# An antibody Fv against an HMA domain-containing protein

The target is an HMA domain-containing protein from unclassified Actinomycetes.

Target sequence: MSNTQSLLVEGMTCSHCVNSVTTAVSAVPGVESVEIDLVPDGRSTLTVIGDDALSDETLANAVVGAGYTPVSE

Starting Fv, with each chain numbered sequentially: VH: QVQLQQSGAELVRPGTSVKVSCKASGYKSGNFSVEWIKQRPGQGLEWIGVIYAANGKANYNEKFRVKATLTADKSSSTAYMQLSSLTSDDSAVYFCARKGFRYWGQGTLVTVSA VL: DIVMTQAAPSVPVTPGESVSISCRSSKSVVQSNGNIDLFWFLQRPGQSPQVLIYRVSNRYSGVPDRFSGSGSGTAFTLRISRVEAEDVGVYYCMQMNDDSGTFGSGTRLEIK

Computed backbone of the complex, before any changes:
């Protein structure tokens, strides 16, 4: 069963930053697709479609592994 | 704070190869991306390419597609650039950079001398 | 291929005054998604480059607000207000996409 999750991410400034996060998150087992709405000077939205067993923590850890900061409201 | 340490200066002969490393310290990251930049003495900057450690793919400036090979080792947070078939035109300082060019290595001088 | 030109190889400035550095691309650098990955860098003598501006007009954290970027399409400007002695060095613009990155020719900022 597929589920849609969103996380906010700080520190992405360009297409290579976006590609770095996208490749890291796409490598997480159970991820089907990844989209990023890049917001300069702000918190960009990472949208993930994948298994309903995927946790926000697993996705946040992948973002940290790429060198960027997941943020909470 | 992330610091990028590049390997030491290289003095090499034409026609050989050299491999430059760029290691992040003070930070645990296996899915990084690294940009590589060339600067000949007294000249400007040239972008070589980018390596994405998460999937092992590299994108290259067409000028460097044959000259350079970019790789990464996720477990050691180290990126590598190999330069092949060296000529005097390859004599330069080579920089690595991460996180949208926010962090830079100190540069590696490569000197190609007969 | 895209060529980035900085028409002025050097610009003299009196401390405290403002200066603008121009950068022009040979083609539009607008990506298919409408984004422009246009950077400005400073390289001080004997140092690695440091990034100042991303995506035309956005300052990286820690960059003084006297640095500002503007432009669109093929023409871009870095403005430095209230120039200080520490601002001397070579300024480069750069455009980037997935398989292309092109630095401008560089503009040396010199104190009179």

All the structures and binding effects described here are predicted by computation, and none is measured.

## Contacts near target Cys14 and Gly65

What does light D37R do? Light Asp37, in CDR1, rests against target Cys14 and hydrogen-bonds to the backbone and side chain of target Ser15. Predicted affinity is far lower than for the starting design, and the variant cannot be placed reliably on the target. Long, positive arginine probably cannot replace a compact hydrogen-bond acceptor.

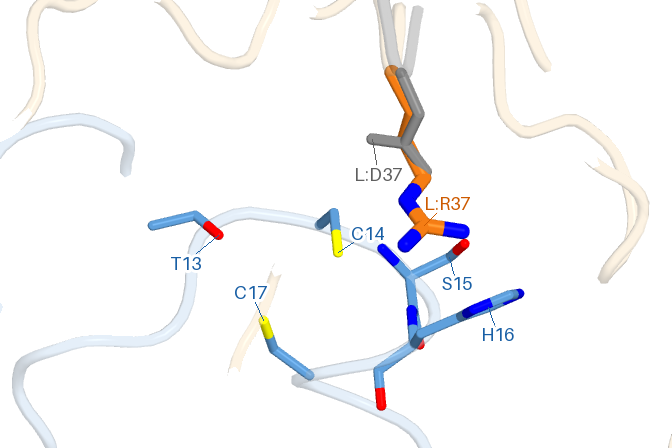
Light D37R, overlaid on the earlier pose, has its old side chain in gray, its new one in orange and target Thr13 to Cys17 in blue. Throughout, dashed lines are the polar contacts of just the one model drawn; some don't hold up in repeat predictions, and the text doesn't count them.

How do heavy K99N, heavy R102E and light M96L fare together? Among these CDR3 residues, heavy Lys99 touches target Tyr68, heavy Arg102 has no lasting contact, and light Met96 meets target Cys14 and His16. The variant is computed to be strongly unfavorable, and its binding geometry is uncertain. Altered packing or the shift toward negative charge could be responsible.

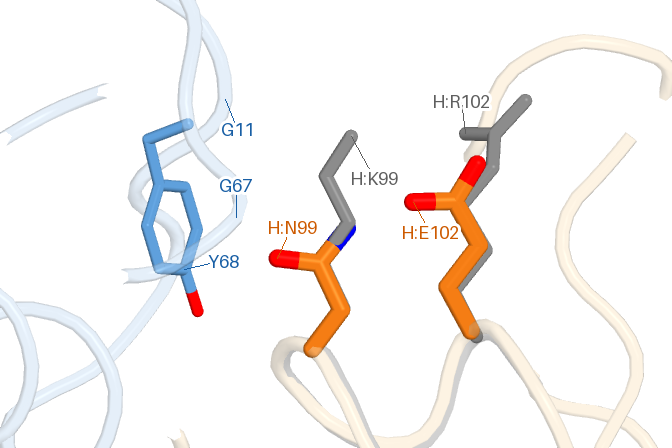
Heavy K99N and R102E are overlaid on the earlier pose near target Gly11, Gly67 and Tyr68.

What happens with heavy S29G? Heavy Ser29, in CDR1, hydrogen-bonds to the backbone of target Gly65. The predicted effect is negative, and no dependable complex emerges. Glycine removes the hydroxyl and allows more backbone motion, either of which may unsettle this contact.

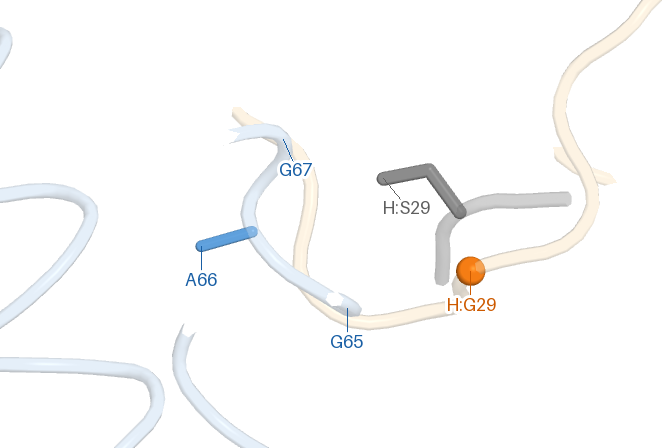
Heavy S29G appears beside target Gly65, Ala66 and Gly67.

What comes of combining heavy Y27L, light D37S and light M96F? Heavy Tyr27, in CDR1, lies against target Gly67, while light Asp37 and Met96 together cover target Cys14 to His16. Predicted affinity is much lower, so the starting design remains the best so far. The new contacts are unclear. Serine may fall short of aspartate's bonds, or rigid phenylalanine may crowd the site, but the effects cannot be separated.

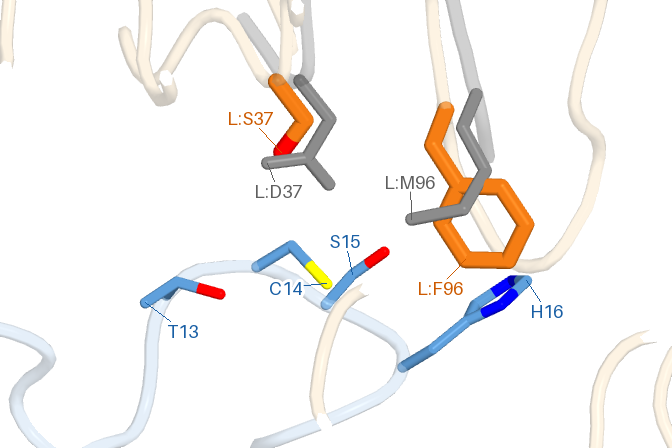
Light D37S and M96F are superimposed on the earlier pose beside target Thr13 to His16.

## Light CDR2 and the base of heavy CDR1

What does light R55G change? Light Arg55, in CDR2, presses against the target's loop residues Thr13, Leu38 and Pro40. The predicted effect is strongly positive, and this becomes the best design so far. Glycine makes no lasting contact itself, but heavy Arg102 gains a hydrogen bond to the backbone of target Gly11, and heavy Ser29 settles against target Gly65. Removing a bulky, charged side chain may let the Fv seat better.

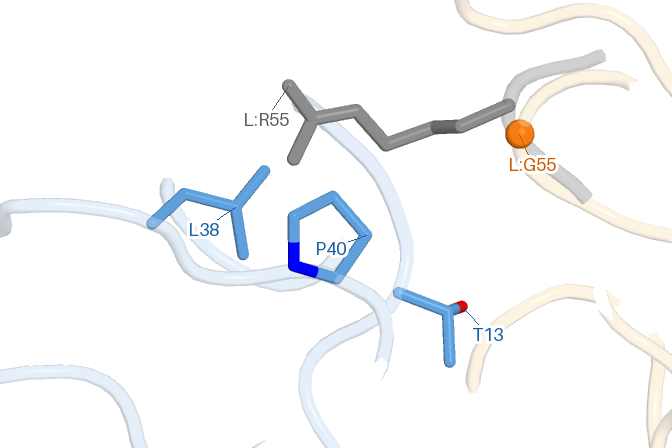
Light R55G is shown with target Thr13, Leu38 and Pro40.

How does heavy V34M fare? Heavy Val34, in CDR1, makes no persistent contact with the target. The substitution is computed to be favorable and is carried forward with light R55G. Methionine makes no such contact either, so the contacts do not explain the gain. It may improve packing beneath the loop.

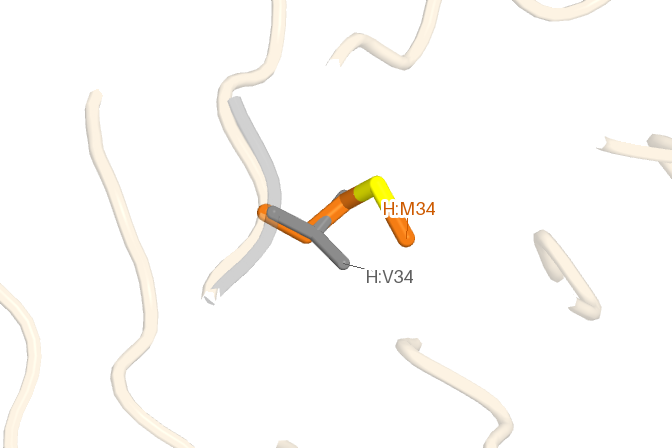
Heavy V34M is shown with no target residue near enough to draw.

## Along the target's helices and neighboring loops

What follows from heavy S29T, heavy Y52W and light Y54K? Heavy Ser29 bonds to target Gly65. Heavy Tyr52, in CDR2, lies along target Asn19, Ser20 and Thr23 and hydrogen-bonds to Asn19. Light Tyr54, in the framework, touches target Thr13 and Pro40 and bonds to the latter's backbone. Predicted affinity is far lower than for the best design so far, with no reliable placement. Replacing both tyrosines plausibly disrupts packing and polar bonds together, though no single substitution can be blamed.

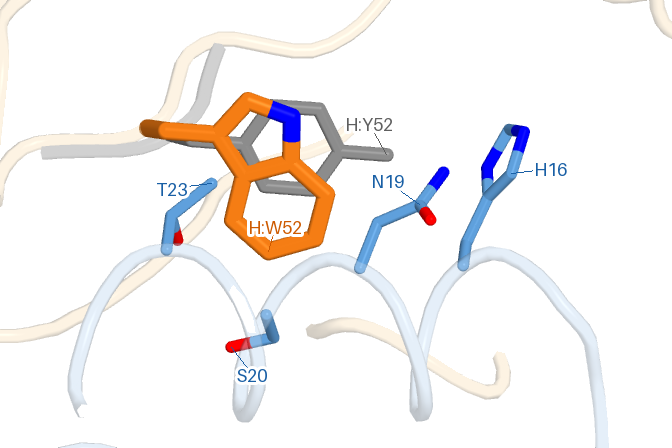
Heavy Y52W is overlaid on the earlier pose with target His16, Asn19, Ser20 and Thr23.

What about heavy N31D with light D37N and N97P? Heavy Asn31, in CDR1, touches target Ala24, Gly65 and Ala66 and shares a backbone hydrogen bond with Gly65. Light Asp37 holds target Ser15, and the backbone of light Asn97, in CDR3, bonds to target His16. The combination is computed to be strongly unfavorable, and its contacts are uncertain. The relocated negative charge and proline's constraint on the backbone are both possible causes.

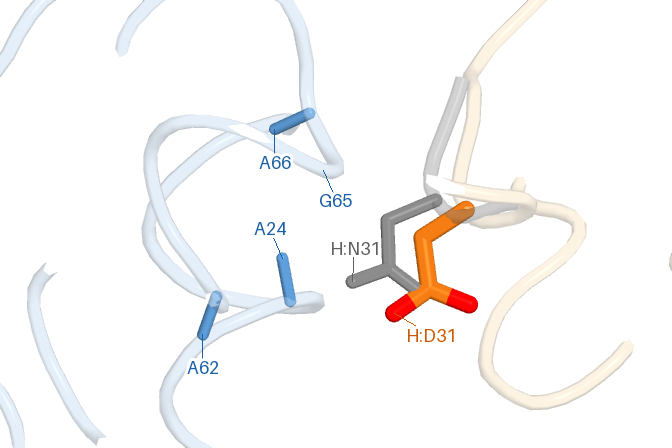
Heavy N31D is set on the earlier pose near target Ala24, Ala62, Gly65 and Ala66.

What is the effect of light D37E? The aspartate still sits against target Cys14 and bonds to target Ser15. The predicted effect is strongly negative, and the model finds no convincing arrangement. Glutamate keeps the charge but adds a methylene, which suggests that reach matters here and charge alone is insufficient.

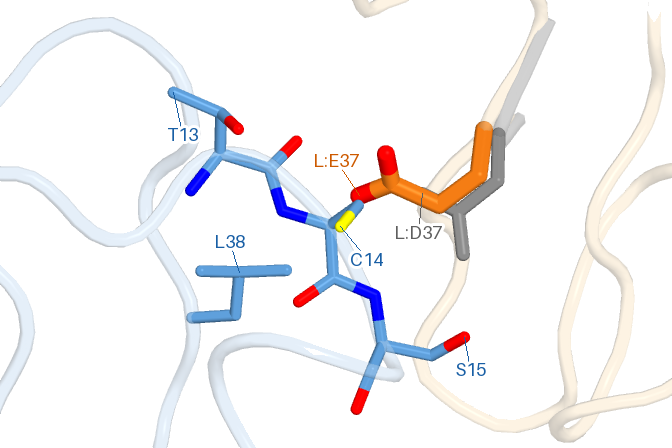
Light D37E is overlaid on the earlier pose with target Thr13, Cys14, Ser15 and Leu38.

How does heavy N55T compare? Heavy Asn55, in CDR2, leans on target Thr23. Predicted affinity is lower. Threonine keeps that contact, and heavy Arg98 gains a hydrogen bond to the backbone of target Ala66, so the contacts leave the loss unexplained. A branched side chain may suit the loop's shape less well.

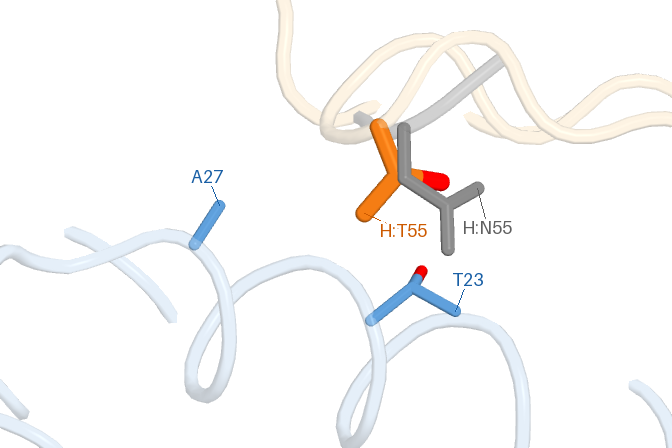
Heavy N55T appears next to target Thr23 and Ala27.

What does light F39M bring? Light Phe39, in CDR1, rests on target Cys14. The substitution is computed to be unfavorable. Methionine still reaches Cys14, and new hydrogen bonds form elsewhere to target Ser15, Asn19 and Ala66. However, heavy Val50 and light Asn97 lose contacts with target His16, and heavy Tyr52 loses its bond to target Asn19. The rigid ring may help keep the surrounding interface aligned.

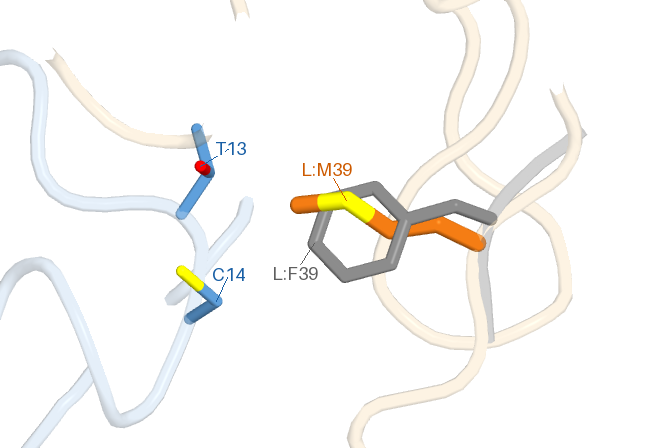
Light F39M is drawn with target Thr13 and Cys14.

## Around heavy CDR3 and CDR1

What happens with heavy R102V? In the best design so far, heavy Arg102 hydrogen-bonds to the backbone of target Gly11. The predicted effect is negative. Valine has no lasting contact, heavy Asn31 loses its packing against target Gly65 and Ala66, and heavy Ala54 leaves target Ala24. Arginine's long reach probably helps steady the Fv's orientation.

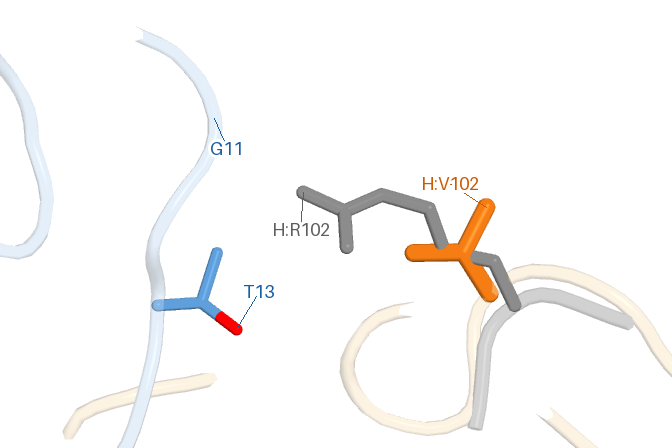
Heavy R102V is shown near target Gly11 and Thr13.

How do heavy G30Y, heavy G100S and light D37N act together? Heavy Gly30, in CDR1, grazes target Gly65, and heavy Gly100, in CDR3, brushes target Thr13, Cys14, Cys17 and Tyr68. Light Asp37 bonds to target Ser15. Predicted affinity is much lower, and the complex is poorly defined. The added side chains may crowd the interface, although losing Asp37 could suffice, since every variant that replaces it fares far worse.

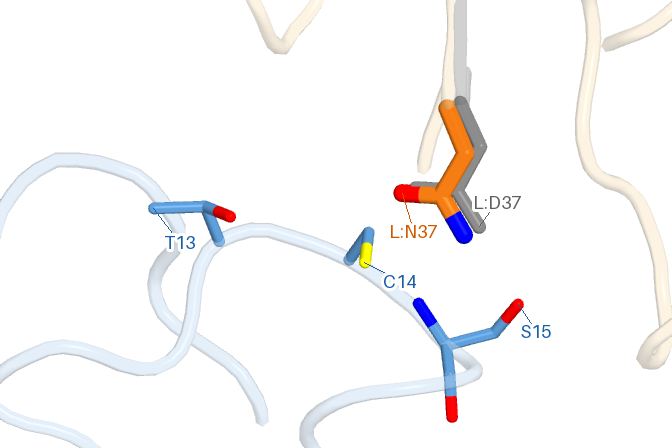
Light D37N is superimposed on the earlier pose beside target Thr13, Cys14 and Ser15.

What results from heavy N31Y, heavy K99V and light G101A? Heavy Asn31 touches target Ala24, Gly65 and Ala66, with a backbone bond to Gly65. Heavy Lys99 touches target Tyr68 and bonds to the backbone of target Gly67. Light Gly101, in CDR3, has no persistent contact. The predicted effect is positive, and all three substitutions are carried forward.

Heavy Tyr31 lacks the backbone bond but spreads over target Ala24, Val28, Ala62 and Gly65. Heavy Val99 fits against target Gly67 and Tyr68, and light Ala101 grazes target His16. Hydrogen bonds to target Ser15 and Ala66 appear elsewhere, while some packing on target His16 and Ala24 is lost. A better match to this largely nonpolar surface may explain the gain, but no one substitution can be credited.

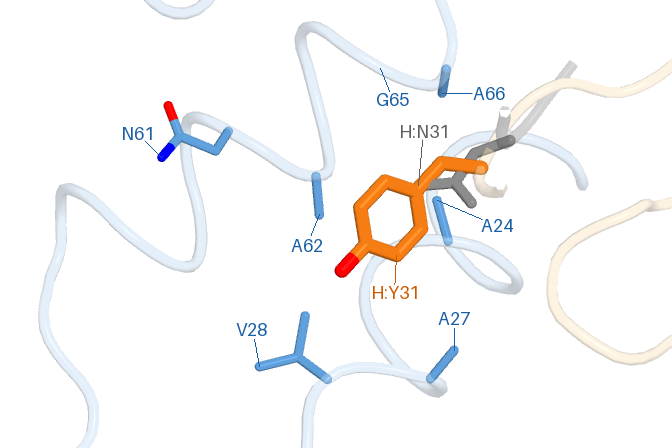
Heavy N31Y is shown among target residues including Ala24, Val28, Ala62 and Gly65.

What does heavy Y27S do? Heavy Tyr27 now lies against target Gly65. Predicted affinity is about the same, and the tyrosine is retained. Serine only skims Gly65, while heavy Arg98 gains a hydrogen bond to that residue's backbone. Either the ring contributes little or the new bond compensates.

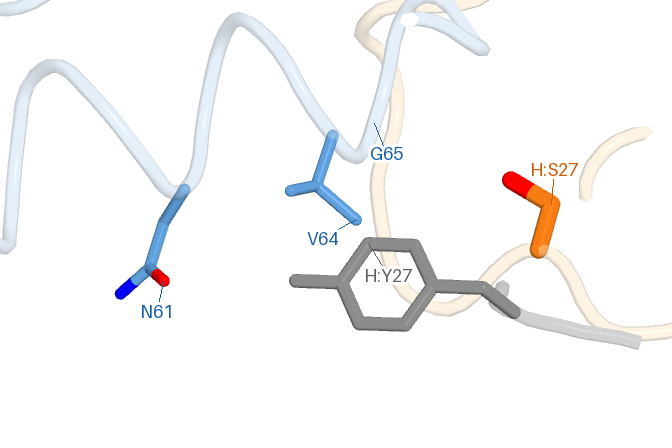
Heavy Y27S appears with target Asn61, Val64 and Gly65.

How does heavy Y31G fare? Heavy Tyr31 covers target Ala24, Val28, Ala62 and Gly65. The predicted effect is roughly neutral, and the substitution is not kept. Glycine only brushes the target, and heavy Tyr27 and Ser29 lose their contacts with target Gly65. The contacts do not explain why this costs so little, but the result suggests that the earlier triple substitution's gain does not depend on the ring.

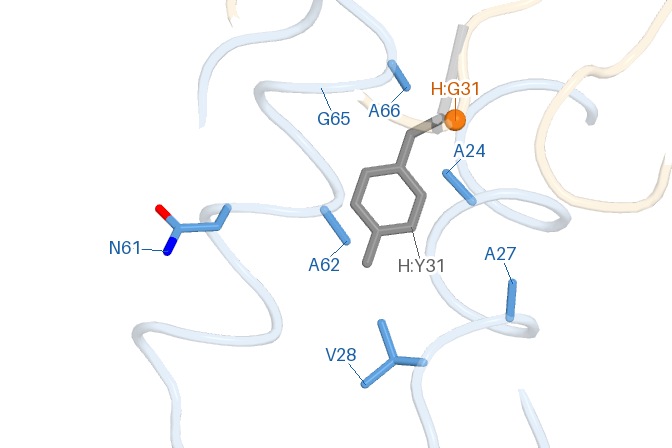
Heavy Y31G is drawn with target residues including Ala24, Val28, Gly65 and Ala66.

## The whole interface

Which design is best overall? It carries heavy N31Y, V34M and K99V with light R55G and G101A. Its predicted affinity is far higher than the starting design's, and its interface is modelled with confidence.

Final sequence: VH: QVQLQQSGAELVRPGTSVKVSCKASGYKSGYFSMEWIKQRPGQGLEWIGVIYAANGKANYNEKFRVKATLTADKSSSTAYMQLSSLTSDDSAVYFCARVGFRYWGQGTLVTVSA VL: DIVMTQAAPSVPVTPGESVSISCRSSKSVVQSNGNIDLFWFLQRPGQSPQVLIYGVSNRYSGVPDRFSGSGSGTAFTLRISRVEAEDVGVYYCMQMNDDSATFGSGTRLEIK

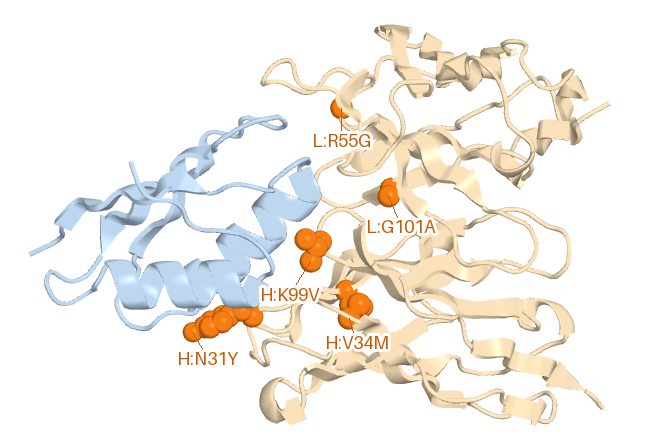
The final complex shows the target in pale blue, the Fv in pale orange and the side chains changed from the start as orange spheres.

What does this target want from a binder? The predictions favor a close fit around target Cys14, Ser15 and His16, with a short carboxylate at light 37 and an aromatic ring at light 39. They also favor a long hydrogen-bond donor at heavy 102 to reach target Gly11, along with heavy Ser29 and Asn55. Heavy Tyr52, light Tyr54 and light Met96 seem worth keeping, though they are changed only in combinations.

The clearest predicted gain comes from glycine in place of arginine at light 55, facing the target's loops. Methionine at heavy 34 is also favored, as is the group of heavy Tyr31, heavy Val99 and light Ala101, although heavy 27 and 31 each tolerate a small residue. The predictions argue against lengthening light Asp37 or reversing its charge, restoring arginine at light 55, and assuming that a residue matters simply because it touches the target.